Biochemist: Which surface does this 68-residue minibinder cover on its target, the ribonuclease P protein component from the Terrabacteria group?

The target is MLPAQVRPLSSAAAFRLAYREGRRLTGDVAVLYARPNGLPVTRFGISVRRSAGGAVRRNRVRRRVREAIRLEQDRVAGGFDVVLVPRLPAADARFTALREAVRDLLMQAGVVRGAGEGF

The starting binder is DAEEELQRLIQKALEHYYNGDLEEFARYYEATKRFFEENPELLSPDYREFVEEFLGRAARYLKEKLSQ

Predicted structure:
Amino acid sequence: MLPAQVRPLSSAAAFRLAYREGRRLTGDVAVLYARPNGLPVTRFGISVRRSAGGAVRRNRVRRRVREAIRLEQDRVAGGFDVVLVPRLPAADARFTALREAVRDLLMQAGVVRGAGEGF
Amino acid sequence: DAEEELQRLIQKALEHYYNGDLEEFARYYEATKRFFEENPELLSPDYREFVEEFLGRAARYLKEKLSQ
């Protein structure tokens, strides 16, 4: 079993397509958009809204979500463009709770292998 | 070119999965499986493994849904 290559989602157009055409899943600490890309890679973007706080707080939230994704990456299947949009509680959540919430959203989207109902 | 067609088929299958269109998901799954079985030598190793994983996951999902 080979893990999928995980790459950054790097273009504004790709973010817009995920928002417009992707499946939207809402969790307590983040919203996830997932759009099939049919490729052996999954690409992740993180969009932290200005309402989440000042620049220092937003950068901290971004780093915490990126680390949560990194810790799940061996379970990530290919085939998706994914955008995570942290909600206000993400800044104050314990890291283990944040990581579990990210994993749950990824499982609901079919992006991670093996656990739960669905694809 | 074979990878482009498989990309299209897999992308469409997953779009139908997201829309809850089980019949269309199954149709694109079968089309993907058939094309892959007819053209396996035309794929890079990484793409072949991706397609094999997709087909395995899709088959398990369909078995569960169609048996309930």

Structural biologist: Mainly the target's P36 to P40 loop, the patch around F80 and the tail ending in F119. All structures and binding outcomes here are computed predictions, not measurements. Each design is compared with the best so far, the parent sequence, and only improvements carry forward.

Biochemist: Would E15->F + Y17->R loosen the binder's grip?

Structural biologist: Yes, the predicted grip loosens greatly. Binder Y17 originally hydrogen-bonds to the backbone of target F119, while E15 grazes target P36. No reliable pose emerges, so the new contacts are unknown.

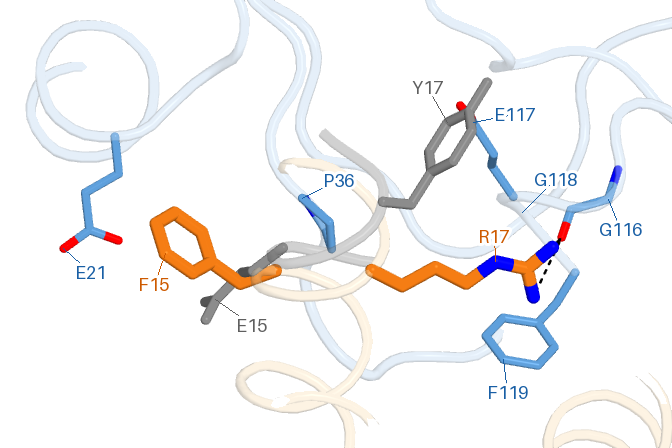
E15->F + Y17->R near target P36 and F119, with old side chains gray, new ones orange and target residues blue. Each close-up shows one of several predicted models, with close polar atoms joined by dashes; some don't hold up in repeat predictions, and the text doesn't count them.

Biochemist: Is L14->F + Y17->F + E64->R favourable?

Structural biologist: No, it is predicted to be unfavourable. Binder F14 keeps leucine's partners and R64 reaches the target's tail, but F17 lacks the hydroxyl that bonds to target F119. That loss or the added bulk at 14 may be responsible.

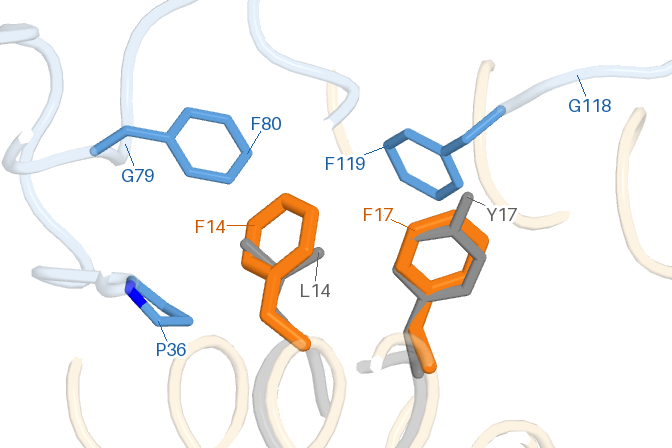
L14->F + Y17->F beside target P36, F80 and F119.

Biochemist: Could F25->L + E49->R + F50->D boost binding?

Structural biologist: No, modelled binding falls sharply and the pose shifts. Binder F50 lies across target G38 to P40, G78 and G79; aspartate gives up most of that, despite forming a salt bridge with target R7. Binder positions 25 and 49 lose target F119 and L2, respectively.

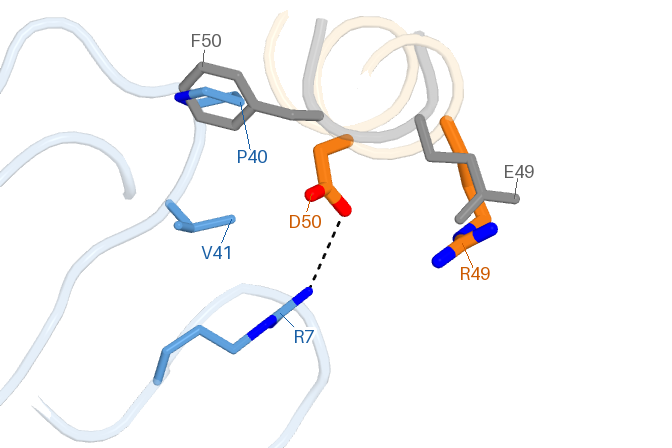
E49->R + F50->D near target R7, P40 and V41, with the old binder overlaid on the new pose.

Biochemist: How would Q7->R + Y18->R + R57->L fare against the parent sequence?

Structural biologist: Far worse in the prediction, with no dependable pose. The original side chains hydrogen-bond to the target backbone at N37, A109, G110 and F119. Losing binder Y18's ring or R57's hydrogen bonds could plausibly hurt.

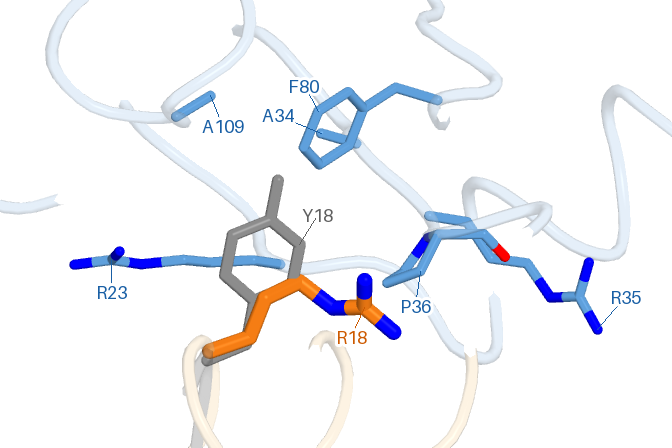
Y18->R overlaid on the earlier pose, among target R23, P36, F80 and A109.

Biochemist: Would A58->G + E64->R lose grip?

Structural biologist: No, the computed grip tightens, making this the parent sequence. Binder E64 has no stable partner, whereas R64 donates hydrogen bonds to the target backbone from G116 to G118. Position 58 only brushes target F119 either way. R64 also appears in an earlier, weaker design, so its company seems to matter.

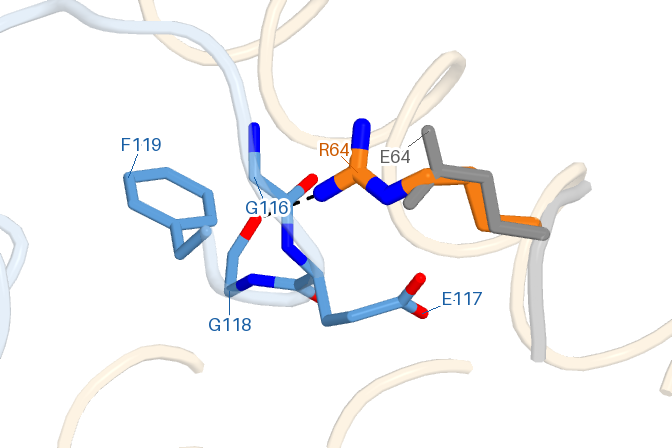
E64->R beside target G116 to F119.

Biochemist: Is Q7->R + Q11->I + L14->H a favourable change?

Structural biologist: Yes, the prediction is favourable, and all three carry forward. Binder R7 and H14 keep their predecessors' contacts. I11 trades a hydrogen bond to target P36 for packing along P36 to G38, suggesting this loop suits a nonpolar neighbour.

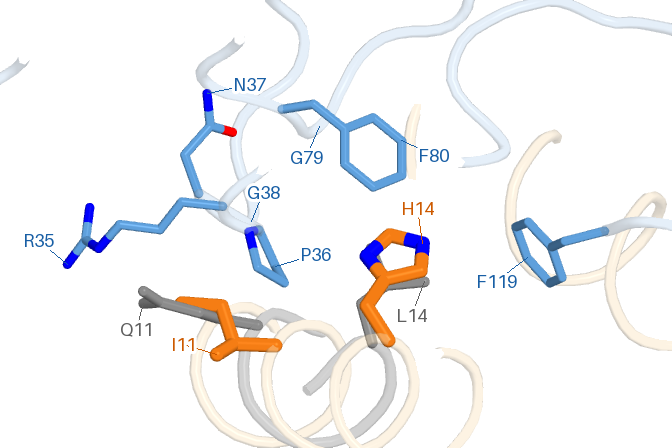
Q11->I + L14->H against target P36 to G38 and F80.

Biochemist: Could G58->L + R64->K raise affinity?

Structural biologist: No, predicted affinity drops steeply, and the pose is unresolved. Leucine may crowd target F119, and lysine may not reproduce arginine's spread of hydrogen bonds along the tail.

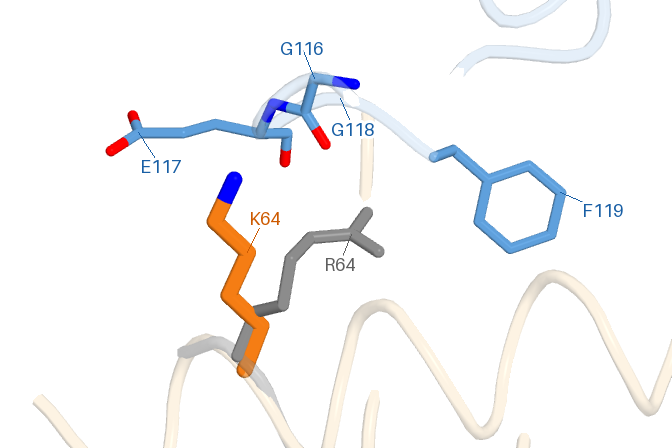
R64->K overlaid on the earlier pose, near target G116 to F119.

Biochemist: Were the binder to carry Y17->F + D46->E + E53->D, how would it fare?

Structural biologist: It is predicted to be on par, so the parent sequence stays. Binder F17 loses the hydrogen bond to target F119, while the longer E46 gains one to target Q5, perhaps compensating. D53 preserves the salt bridge to target R113.

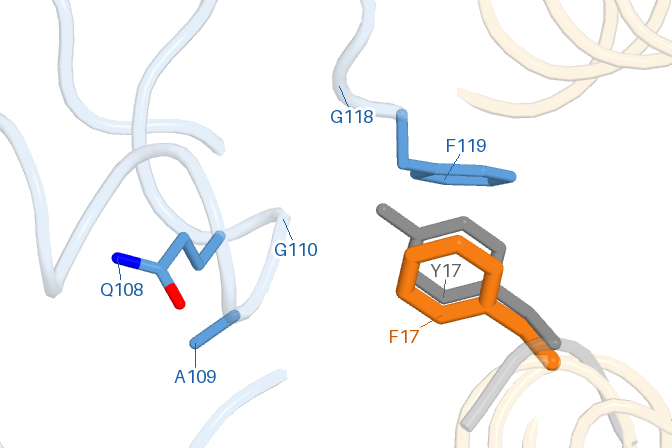
Y17->F near target Q108, G118 and F119.

Biochemist: Would I11->P + E49->Y weaken the grip?

Structural biologist: Yes, the modelled grip is much looser. Binder P11 loses target P36 and N37, and binder R7 lets go of that loop, possibly because proline distorts the first helix. Y49 still touches target L2.

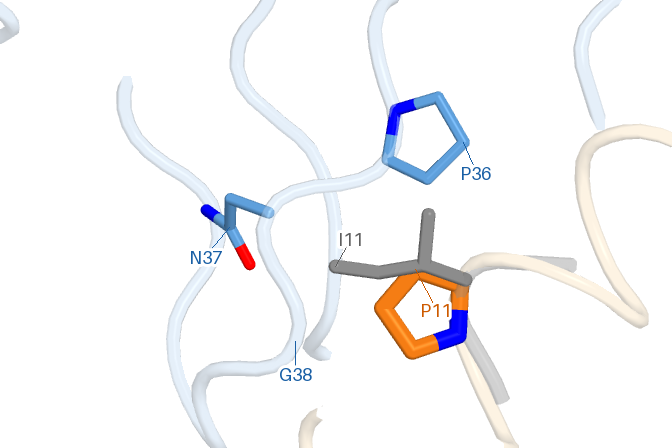
I11->P beside target P36, N37 and G38.

Biochemist: Does Y17->E + N39->A + E53->D favour binding?

Structural biologist: No, the prediction is strongly unfavourable. Binder E17 swaps its hydrogen bond to target F119 for a salt bridge with target R23, and neighbouring Y18 loses contact with target A34 and F80. Binder position 39 stays off the interface and D53 holds target R113, so I suspect position 17.

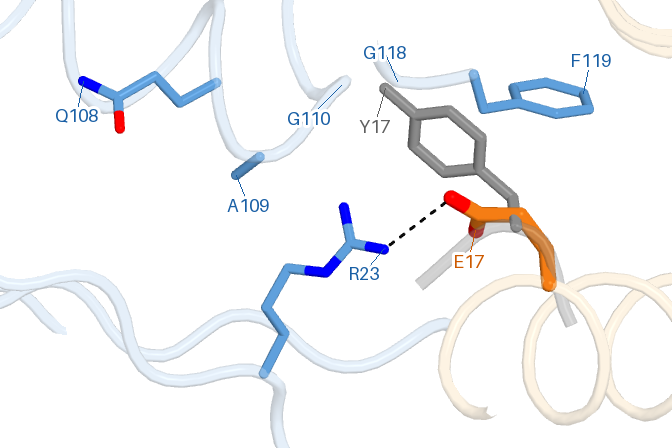
Y17->E near target R23 and F119.

Biochemist: Could R7->M + F54->Y + R57->K strengthen binding?

Structural biologist: No, computed binding is far weaker, in a different pose. Binder M7 meets target E67 and F95 instead of the N37 loop. Y54 and K57 still touch target F119, but the backbone bonds from both arginines disappear; these may help orient the binder.

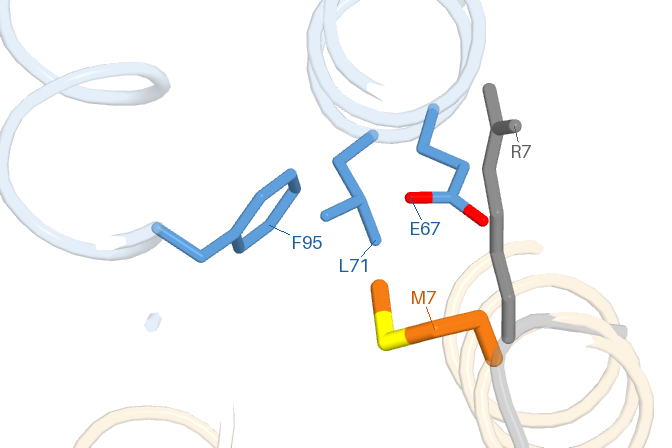
R7->M near target E67, L71 and F95, with the old binder overlaid on the new pose.

Biochemist: How would E53->D + Y61->M + R64->N compare with the parent sequence?

Structural biologist: It is expected to bind far worse. Binder D53 loses target R113, while M61 and N64 release the target's tail. Removing both an aromatic ring and a long hydrogen-bond donor probably leaves that tail poorly supported.

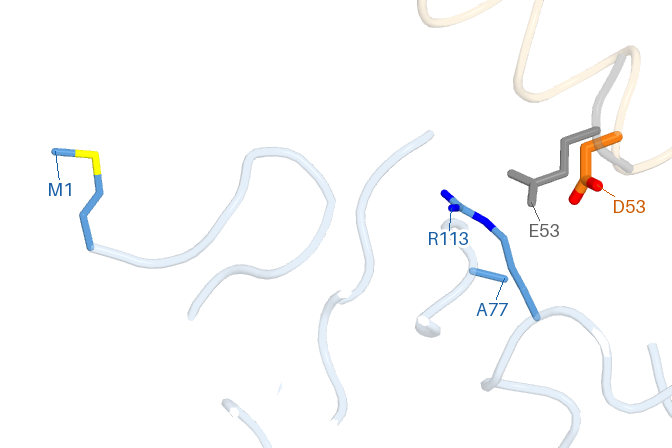
E53->D near target M1, A77 and R113.

Biochemist: Would I11->N + H14->W + R64->Y lose grip?

Structural biologist: Yes, the predicted loss is large. Binder N11 bonds to target G38, W14 reaches target G110, and Y64 bonds to target E117 instead of G116 and G118. However, binder R7 and Y17 lose their bonds to the target backbone, perhaps because tryptophan displaces the first helix.

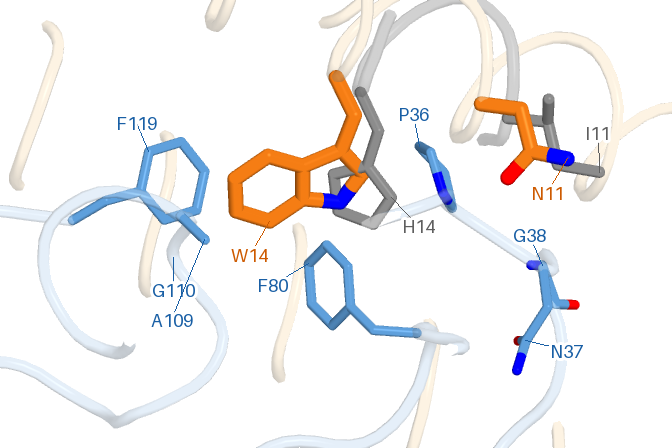
I11->N + H14->W against target P36, G38, F80 and G110.

Biochemist: Is Y18->W + E53->D favourable?

Structural biologist: No, it is modelled as highly unfavourable. Binder W18 keeps much of tyrosine's packing but loses the hydrogen bond to target R23. D53 loses target R113, and R57 its bond to target G110. The larger ring may unsettle the fit.

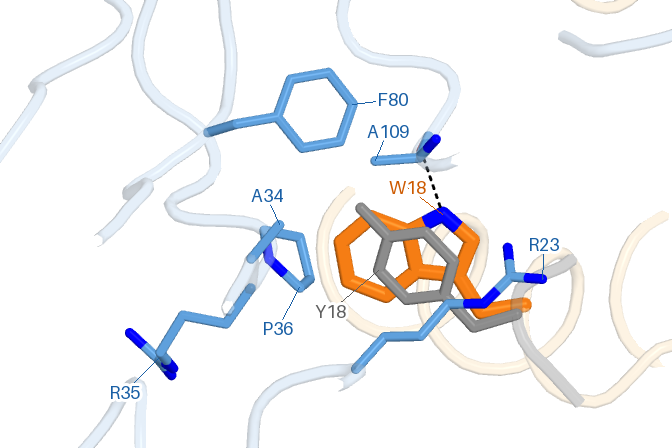
Y18->W among target R23, P36, F80 and A109.

Biochemist: Could H14->I + E15->Y + E53->D boost affinity?

Structural biologist: Yes, predicted affinity rises, and this becomes the parent sequence. Where binder E15 only grazes target P36, Y15 rests against it and bonds to the backbone of target E21. I14 keeps target P36 and F80 but leaves F119, and D53 holds target R113. Binder Y17 gains a bond to target Q108, while Y18 sheds some packing. No single mutation can take the credit.

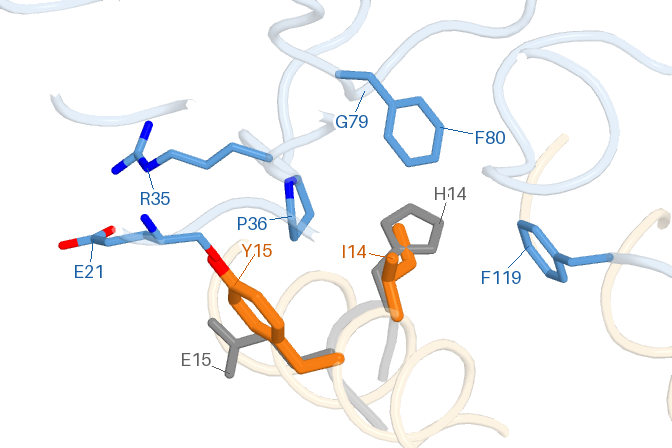
H14->I + E15->Y beside target E21, P36 and F80.

Biochemist: How would the binder fare with D46->H + F50->M + R57->E?

Structural biologist: Far worse by prediction, with no trustworthy pose. Binder D46 is peripheral, but F50 covers the target's G38 and G78 loops, and R57 bonds to the backbone of target G110. Methionine lacks the flat ring and glutamate cannot donate that bond, which may explain it.

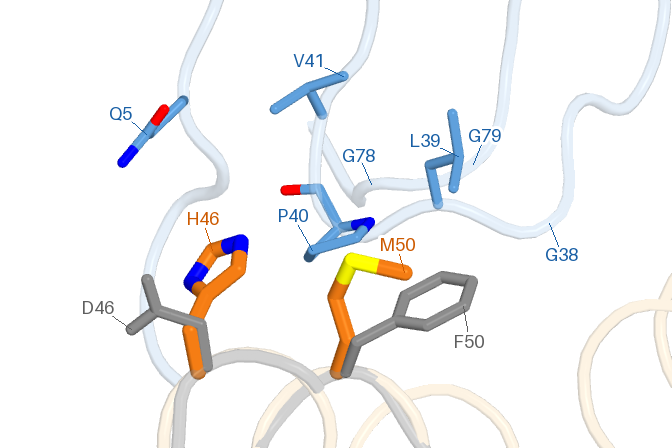
D46->H + F50->M overlaid on the earlier pose, near target Q5, G38, P40 and G78.

Biochemist: Which design is best overall?

Structural biologist: The one carrying Q7->R + Q11->I + L14->I + E15->Y + E53->D + A58->G + E64->R, predicted to bind far better than the start, with a confidently modelled interface.

Its sequence is DAEEELRRLIIKAIYHYYNGDLEEFARYYEATKRFFEENPELLSPDYREFVEDFLGRGARYLKRKLSQ

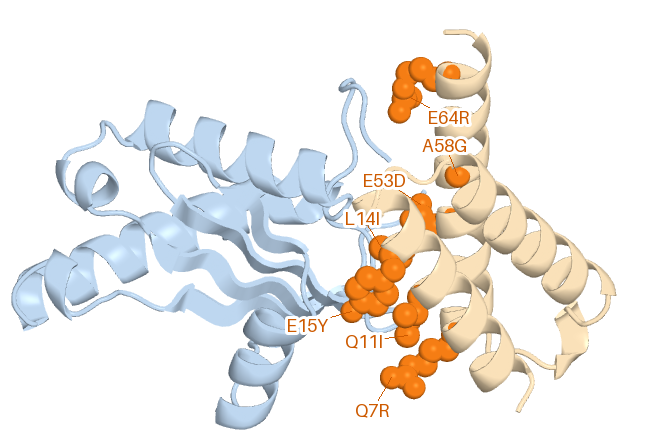
The final complex, target pale blue and binder pale orange, with side chains that differ from the start as orange spheres.

Biochemist: So what does this target want from a binder?

Structural biologist: Since the mutations come in groups, individual preferences are inferences. The predictions favour hydrogen bonds to exposed target backbone, supported by close packing. On the binder's first helix, that means a donor such as arginine at 7, moderately sized side chains such as isoleucine at 11 and 14, and tyrosines at 15, 17 and 18, though phenylalanine can be tolerated at 17.

They also favour binder F50 over the target's glycine-containing loops, and aromatics at binder 25, 54 and 61 around target F119. Binder 53 suits an acid facing target R113, 58 a small residue, and 57 and 64 arginines reaching the target backbone. They argue against proline at 11, tryptophan at 14 or 18, charges replacing the rings at 17, 18 or 50, and replacing R57 or R64, even with lysine.